# Mutating an antibody Fv against a DsrE family protein

The target is a DsrE family protein from unclassified Allobranchiibius.

Target sequence: MRIPDDQDPSVVMHLPDQTTLAAGLLSATNMRRELGQETVIEIVVQGAAVRHLCNDSDLSSTIKKTLLHGCTVAACGNSLRAQNLDPQLLIDGINVVPSAVAYVAQRQWRGAAYVRL

Starting Fv, numbered sequentially along each chain: VH: EVQLVESGPSLVKPSQTLSLTCSVTGDSSTDNYWNWIRKFPGNKLEFMGYIVYDGYTRYKPSLKSRISITRDTSKNQYFLQLNSVTAEDTATYYCARGRLNASRRGFVFDYWGQGTSVTVSS VL: DIQMTQTTSSLSASLGDGITISCRASQDIDNLLNWYQQKPDGTVKLLIYYTSSLASGVPSRFSGSGSGTDYSLTISNLEQEDIATYFCQQRHGNTMTFGGGTKLEIK

Here is the predicted structure of the unmutated complex.
Amino acid sequence: MRIPDDQDPSVVMHLPDQTTLAAGLLSATNMRRELGQETVIEIVVQGAAVRHLCNDSDLSSTIKKTLLHGCTVAACGNSLRAQNLDPQLLIDGINVVPSAVAYVAQRQWRGAAYVRL
Amino acid sequence: EVQLVESGPSLVKPSQTLSLTCSVTGDSSTDNYWNWIRKFPGNKLEFMGYIVYDGYTRYKPSLKSRISITRDTSKNQYFLQLNSVTAEDTATYYCARGRLNASRRGFVFDYWGQGTSVTVSS
Amino acid sequence: DIQMTQTTSSLSASLGDGITISCRASQDIDNLLNWYQQKPDGTVKLLIYYTSSLASGVPSRFSGSGSGTDYSLTISNLEQEDIATYFCQQRHGNTMTFGGGTKLEIK
Repeated sequence: MRIPDDQDPSVVMHLPDQTTLAAGLLSATNMRRELGQETVIEIVVQGAAVRHLCNDSDLSSTIKKTLLHGCTVAACGNSLRAQNLDPQLLIDGINVVPSAVAYVAQRQWRGAAYVRL
Repeated sequence: EVQLVESGPSLVKPSQTLSLTCSVTGDSSTDNYWNWIRKFPGNKLEFMGYIVYDGYTRYKPSLKSRISITRDTSKNQYFLQLNSVTAEDTATYYCARGRLNASRRGFVFDYWGQGTSVTVSS
Repeated sequence: DIQMTQTTSSLSASLGDGITISCRASQDIDNLLNWYQQKPDGTVKLLIYYTSSLASGVPSRFSGSGSGTDYSLTISNLEQEDIATYFCQQRHGNTMTFGGGTKLEIK
């Protein structure tokens, strides 16, 4: 098994349910401040929490600020389908990955630090 | 319609600070990135950095020790300072509006100024 | 850093022709590739975002394609107003880099 090269430090923050989404977004902003602009910070959202990633969400302004501060946000495609959510309703800049848990595993294989709230 | 206009000196001596202003009209939204981009002789474009509505900045790492981007929201302007310039900083400097695009998952520079030519020479 | 290469620095073509401009990334950029047009007067406009999506007001004779590391801008039915330099630009992860540009001239 080959160990991936670590060129930039990276974090994948896994938010598997809606109860931690707001706290997770705040924590990502704090991580950006403490870890610097070179750190890759990815927020991966799955389950019913993906409903809050749409333009009409009460969290939309918080999500937009997180994106403006250079973090990325990914929605689980399987979760979007399970929630009957059209990906076109997502806030601009949110990525869709086929499976949140697979994406998180792949990021860890490449050396990302795993954070779960 | 969004318009961006660069202004500032066209000639700066080596070791001095380059200071440029971008004046923005037609946009006051909080979703935008306000960028500086430069084009070197030979058509090489380089992203330099941006500032967002709450004052958060992000800089190209190679410039981080010399660059400062600030803003004056009351005048709808933002500014570039680049310290300790050399002849290698000779370029056309553009301000540009950045957005996360509507079809998802991309950062675009959708409005650009006309650019201002800056020469660094003794 | 992800390097973006446009191997053709200039092209010459006739009105009404079609042309294709290539752009290659040093690694997979997951279709996060934009195209910009810079007119001779210095004006810069976004043409294409996310590989193939046309920006507002861009004529349908412009199209984009590609995946992975290889991307193309195609201009069909060339018009005089298409005289410009065309730049690709990637935004993957934390980096934003541009290709070296391809200058289009019309004979």

All structures and binding outcomes here are computed predictions, and none comes from an experiment.

1. The first design changes heavy Tyr53 to Ser and heavy Asn101 to Ile. The tyrosine rests against target Leu68, while the asparagine only grazes target Gly93. The design ranks far worse than the starting baseline and has no reliable pose. Uncovering the leucine may be costly, but the two mutations cannot be separated here.

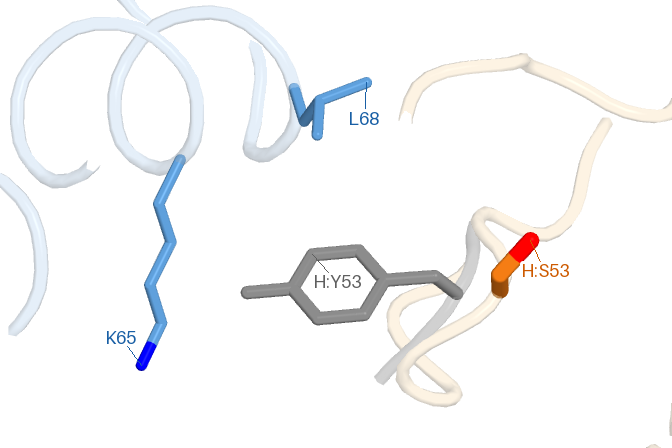
Heavy Tyr53 to Ser, overlaid on the earlier pose, with the old side chain gray, the new one orange, and target Lys65 and Leu68 blue. Only one of the repeated predictions is pictured each time, with dashes for its possible hydrogen bonds; the description keeps to bonds found in a majority of the models.

2. Heavy Arg58 goes to Gln, heavy Leu100 to Glu and heavy Arg104 to Thr. The first lies against target Gln37, the second against target Leu67 and Gly93, and the third has no consistent partner. Predicted affinity falls sharply. No dependable pose emerges; a carboxylate beside target Leu67 is a plausible culprit, though any of the three could contribute.

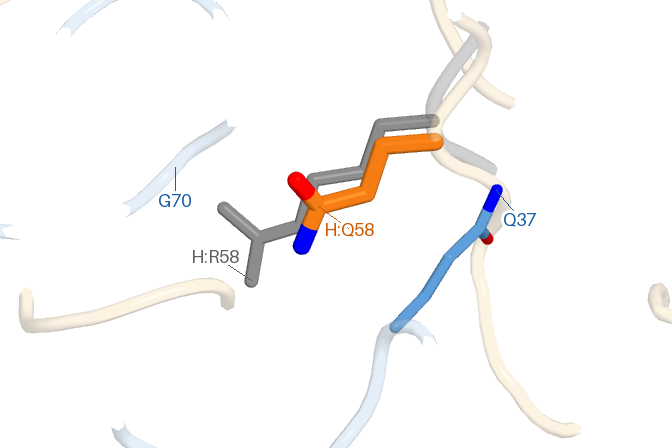
Heavy Arg58 to Gln, with target Gln37 and Gly70.

3. Heavy Tyr33 to Pro replaces a CDR-H1 residue that hydrogen bonds to the target's Leu67 backbone and leans on its Leu68. This design is predicted to bind more weakly, and its placement is uncertain. Proline cannot donate a hydrogen bond and may also distort the loop.

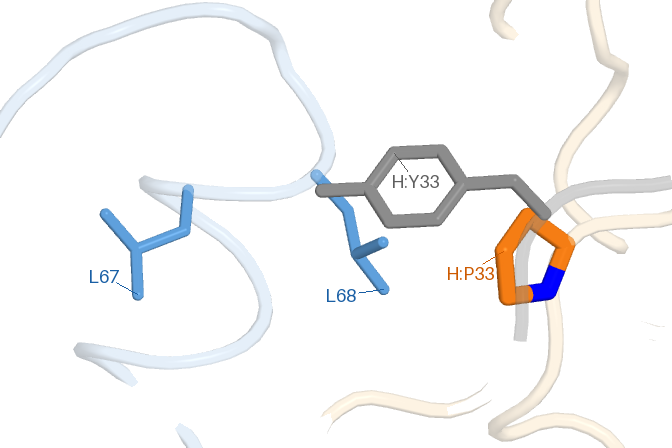
Heavy Tyr33 to Pro, with target Leu67 and Leu68.

4. Heavy Tyr33 to Arg alters the same contact with target Leu67 and Leu68. Predicted affinity rises greatly, and this becomes the baseline. The arginine hydrogen bonds to the backbones of both leucines while still lying against Leu68. Heavy Phe107 also settles onto them, although heavy Tyr53, Tyr56 and Tyr59 each lose a contact. A long, positively charged donor probably suits the exposed carbonyls near the end of this target helix.

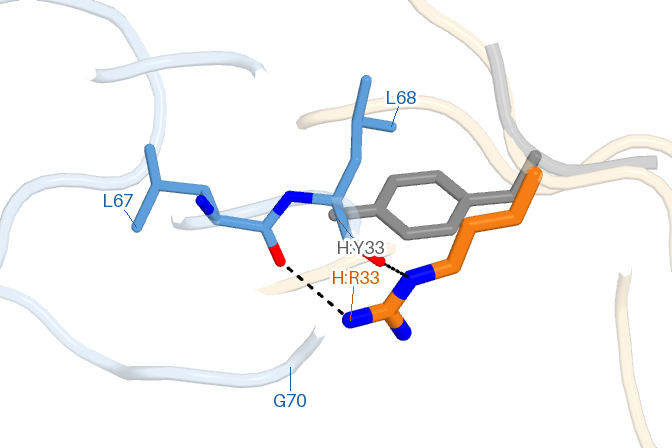
Heavy Tyr33 to Arg, with target Leu67, Leu68 and Gly70.

5. Next come heavy Asp54 to Leu, Asn101 to Pro and Phe107 to Tyr. On the target, the aspartate pairs with Lys65 and hydrogen bonds to His69, the asparagine brushes Asp92 and Gly93, and the phenylalanine covers Leu67 and Leu68. By the model, binding is far less likely. With no trustworthy pose, the loss of the aspartate's polar contacts is only one possible explanation.

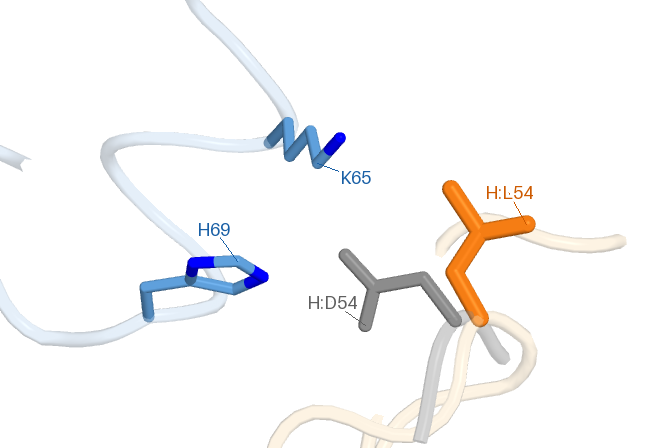
Heavy Asp54 to Leu, overlaid on the earlier pose, with target Lys65 and His69.

6. Heavy Tyr56 to Thr removes a ring that sits against target His69 and hydrogen bonds to its backbone. The design ranks worse. Threonine still touches the histidine but makes no hydrogen bond, probably for lack of reach. Heavy Tyr53 regains target Leu68, while heavy Leu100 and Arg105 lose their packing against target Leu67 and Asn95, respectively.

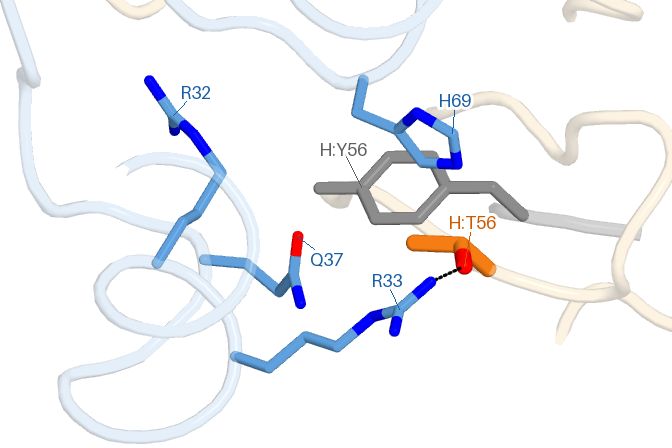
Heavy Tyr56 to Thr, with target Arg32, Arg33, Gln37 and His69.

7. In CDR-H3, heavy Asn101 goes to Ile and heavy Ser103 to Asn. The former skims target Asp92 and Gly93, and the latter has no stable contact. The pair is predicted to bind more tightly and is carried forward. Three backbone-to-backbone hydrogen bonds appear, joining heavy Ile101, Asn103 and Arg104 to target Gly93, Val96 and Ile94, respectively. Heavy Asn103 also packs against target Val96 and bonds to the target's Pro87 backbone, while heavy Arg33 gives up its bond to target Leu67. The gain likely comes from the loop aligning with the target's main chain, though neither mutation is tested alone.

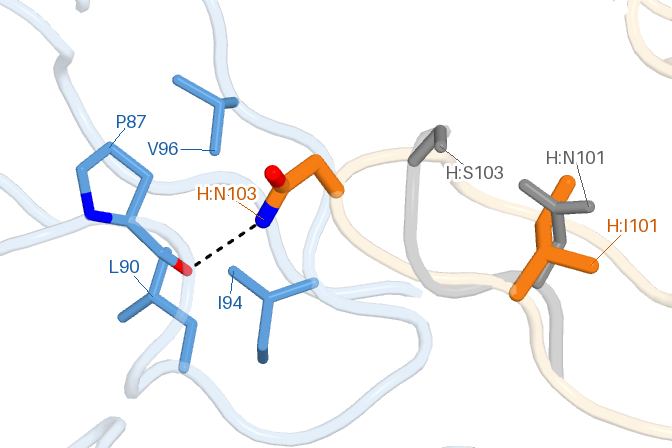
Heavy Ser103 to Asn and Asn101 to Ile, with the old binder overlaid on the new pose beside target Pro87, Leu90, Ile94 and Val96.

8. Heavy Ile101 to Gly and Asn103 to Ser change the residues bonded to target Gly93, Pro87 and Val96. Predicted affinity falls. The glycine merely grazes target Asp92, and the serine's backbone pairs with target Gly93 instead. Heavy Arg104 loses target Ile94, and heavy Arg105 loses its salt bridge to target Glu42. The loop seems to slip out of register, perhaps because it is more flexible and less well anchored.

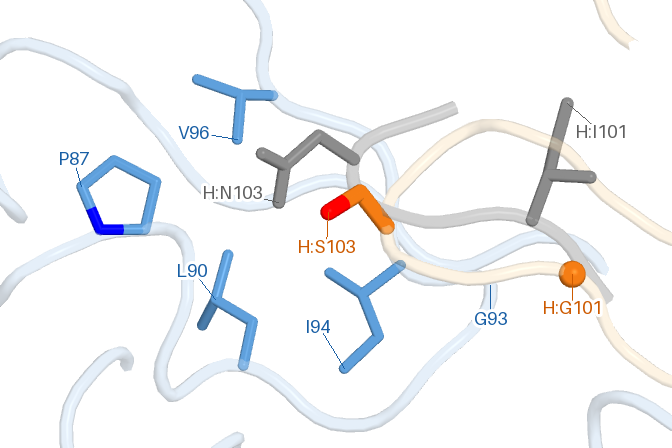
Heavy Asn103 to Ser and Ile101 to Gly, with target Pro87, Gly93, Ile94 and Val96.

9. Heavy Tyr56 to Phe deletes just a hydroxyl. In this baseline the tyrosine hydrogen bonds to target Arg32 and to the backbone of target His69, against which it packs. The model predicts weaker binding. The ring stays on the histidine, but both hydrogen bonds go, and heavy Asn103 releases target Pro87 and Val96. The hydroxyl therefore appears to help seat the wider interface.

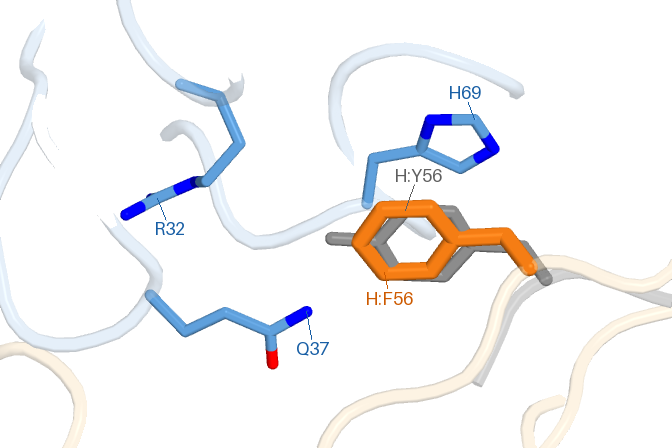
Heavy Tyr56 to Phe, with target Arg32, Gln37 and His69.

10. Heavy Tyr56 to Leu puts an aliphatic side chain at the same contact with target Arg32 and His69. It ranks far worse. Leucine packs against target Arg33 and His69 without either hydrogen bond, and heavy Asn103 again loses its partners. The larger penalty than with phenylalanine suggests that the flat ring matters too.

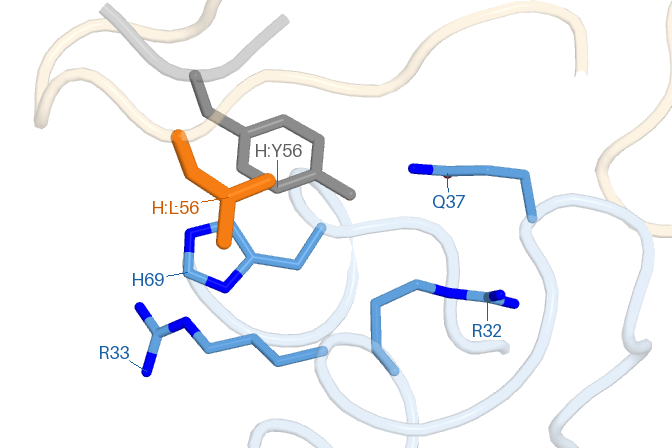
Heavy Tyr56 to Leu, with target Arg32, Arg33, Gln37 and His69.

11. This design combines heavy Thr30 to Lys, heavy Asn103 to Arg and light Asp30 to Ser. On the target, the threonine brushes Leu68, the asparagine holds Pro87 and Val96, and the aspartate forms a salt bridge with Arg107. Binding becomes less likely, by the model. The lysine stays peripheral and the serine loses the salt bridge. The new arginine lies on target Pro87 and Gln88 without the asparagine's hydrogen bonds, and heavy Arg104 lets go of target Ile94. Polar contacts lost on either chain could explain the drop.

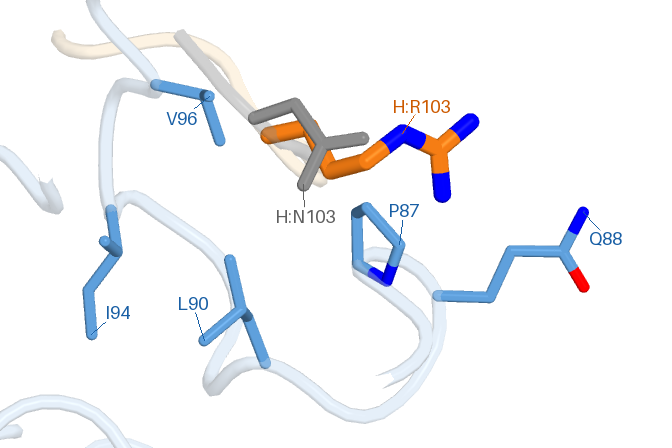
Heavy Asn103 to Arg, with target Pro87, Gln88, Ile94 and Val96.

12. Heavy Asp31, which pairs with target Lys64, goes to Arg, and light Asn94, which hydrogen bonds to the backbone of target Gln37 and Thr39, goes to Tyr. Predicted affinity falls steeply. The arginine scarcely reaches target Leu68, the tyrosine offers only packing against target Gln37 and Glu38, and heavy Asn103 loses its hold. Reversing a charge near a lysine and giving up backbone hydrogen bonds may both hurt.

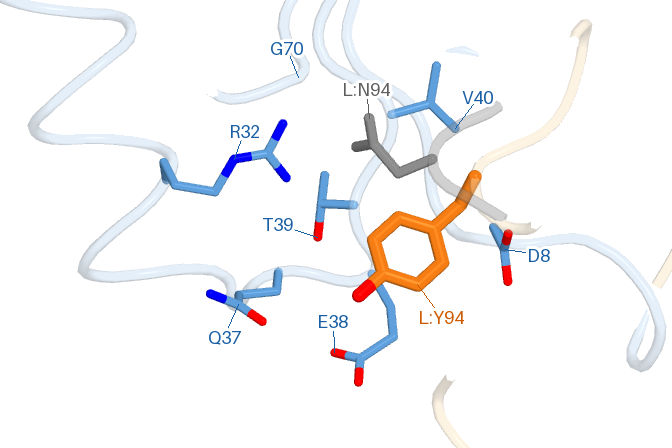
Light Asn94 to Tyr, with target Gln37, Glu38, Thr39 and nearby residues.

13. Heavy Asp54 to Lys comes with heavy Arg105 to Lys. The aspartate hydrogen bonds to target His69; the arginine pairs with target Glu42 and lies across target Thr72 and Asn95, close to the like charge of target Arg107. The design ranks far worse and cannot be placed with confidence. A lysine at heavy position 54 may be repelled by target Lys65, though losing the guanidinium could also matter.

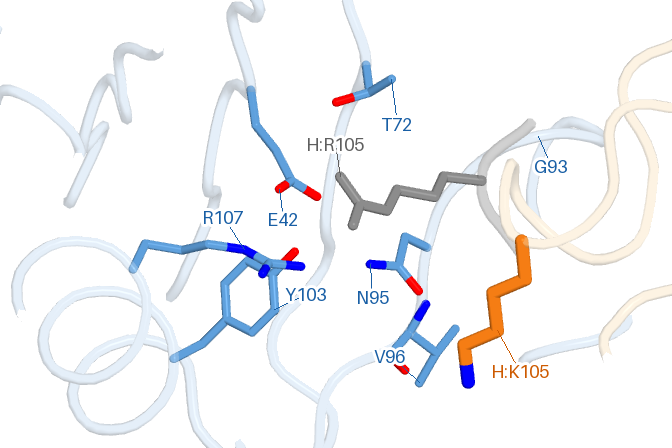
Heavy Arg105 to Lys, overlaid on the earlier pose, with target Glu42, Thr72, Asn95 and Arg107.

14. The mutations are heavy Asn32 to His, Tyr56 to Asn and Ala102 to His. The asparagine and alanine just graze target Leu68 and Asp92, respectively, while the tyrosine bonds to target Arg32 and His69. The combination is predicted to bind more weakly. Heavy His102 gains hydrogen bonds to target Gln88 and Asp92, and heavy His32 remains marginal. Heavy Asn56, however, keeps only the packing, and heavy Asn103 loses its partners. The resemblance to design 9 points to the missing tyrosine as the likely cause.

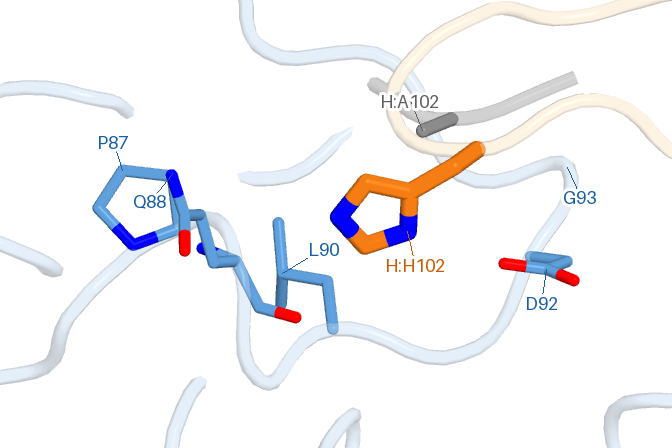
Heavy Ala102 to His, with target Gln88, Leu90 and Asp92.

15. Heavy Ala102 goes to Lys, light Arg91 to Asn and light His92 to Tyr. The alanine skims target Asp92, and neither light residue has a steady contact. Predicted affinity rises, so all three enter the baseline. The lysine forms a salt bridge with target Asp92 and hydrogen bonds to the backbone of target Gln88 and Leu90, while heavy Asn103 adds packing against target Pro87. Light Asn91 remains unengaged, and light Tyr92 brushes target Val40 and Arg107. An amine suits a cluster of oxygen atoms, but the light mutations may contribute as well.

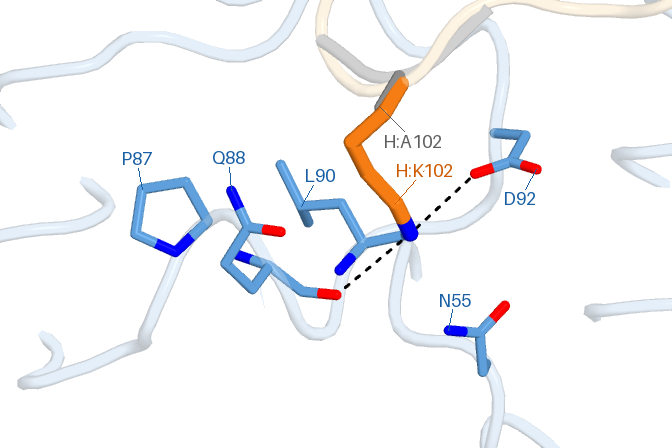
Heavy Ala102 to Lys, with target Gln88, Leu90 and Asp92.

16. Heavy Asn32 to Tyr and Lys102 to Pro replace a glancing contact with target Leu68 and the network around target Gln88, Leu90 and Asp92. Predicted affinity is essentially unchanged, and the baseline stays. The tyrosine remains marginal, the proline only grazes target Asp92 and Gly93, and heavy Asp31 loses packing against target Lys64. The contacts do not explain the tie. Proline may compensate by stiffening the loop, or the previous gain may owe more to the light chain than its contacts suggest.

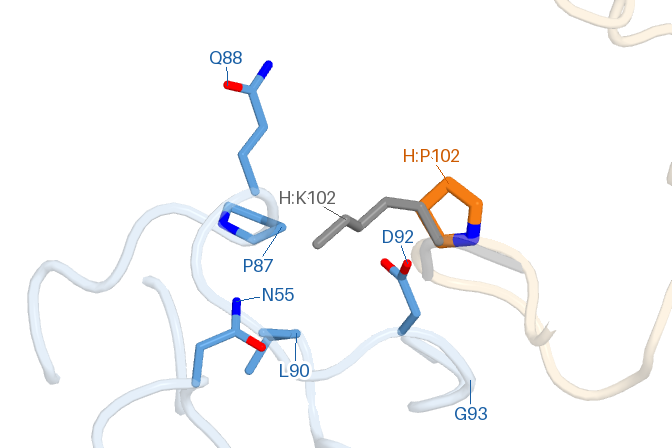
Heavy Lys102 to Pro, with target Gln88, Leu90, Asp92 and Gly93.

Design 15 is the best overall, ranking far better than the start with a confidently predicted interface. It carries heavy Tyr33 to Arg, Asn101 to Ile, Ala102 to Lys and Ser103 to Asn, plus light Arg91 to Asn and His92 to Tyr.

Final sequence: VH: EVQLVESGPSLVKPSQTLSLTCSVTGDSSTDNRWNWIRKFPGNKLEFMGYIVYDGYTRYKPSLKSRISITRDTSKNQYFLQLNSVTAEDTATYYCARGRLIKNRRGFVFDYWGQGTSVTVSS VL: DIQMTQTTSSLSASLGDGITISCRASQDIDNLLNWYQQKPDGTVKLLIYYTSSLASGVPSRFSGSGSGTDYSLTISNLEQEDIATYFCQQNYGNTMTFGGGTKLEIK

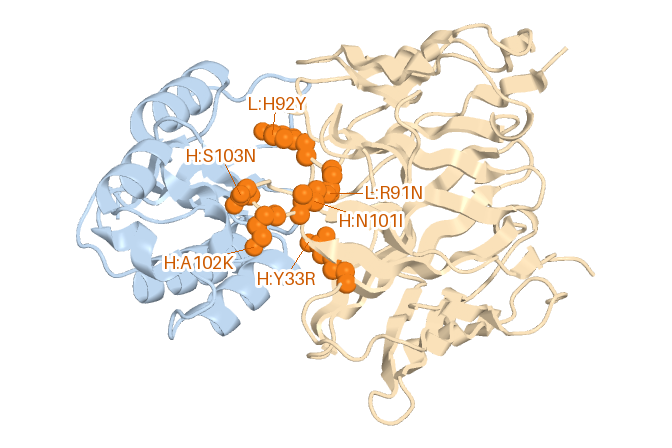
The final complex, with the target pale blue, the binder pale orange and side chains that differ from the start as orange spheres.

The predictions favor a binder that hydrogen bonds to this target's exposed backbone. Single mutations give the clearest evidence: arginine at heavy 33 beside target Leu68, and tyrosine, with both ring and hydroxyl, at heavy 56 against target His69. In CDR-H3, heavy Ile101 and Asn103 together support main-chain pairing along target Gly93 to Val96, while heavy 102 appears to accept lysine or proline. Hydrophobic heavy Val52, Leu100 and Phe107 cover the target's Leu67 and Leu68 patch.

Combined mutations suggest, less firmly, keeping acids at heavy 31 and 54 for target Lys64 and His69, and at light 30, which ends up paired with target Arg110. They likewise support arginine at heavy 105 for target Glu42 and asparagine at light 94 for the target's Gln37 and Thr39 backbone. The predictions disfavor proline at heavy 33 and every replacement tried at heavy 56, along with designs that reverse the two heavy-chain acids, put an acid at heavy 100 or disturb the CDR-H3 pairing.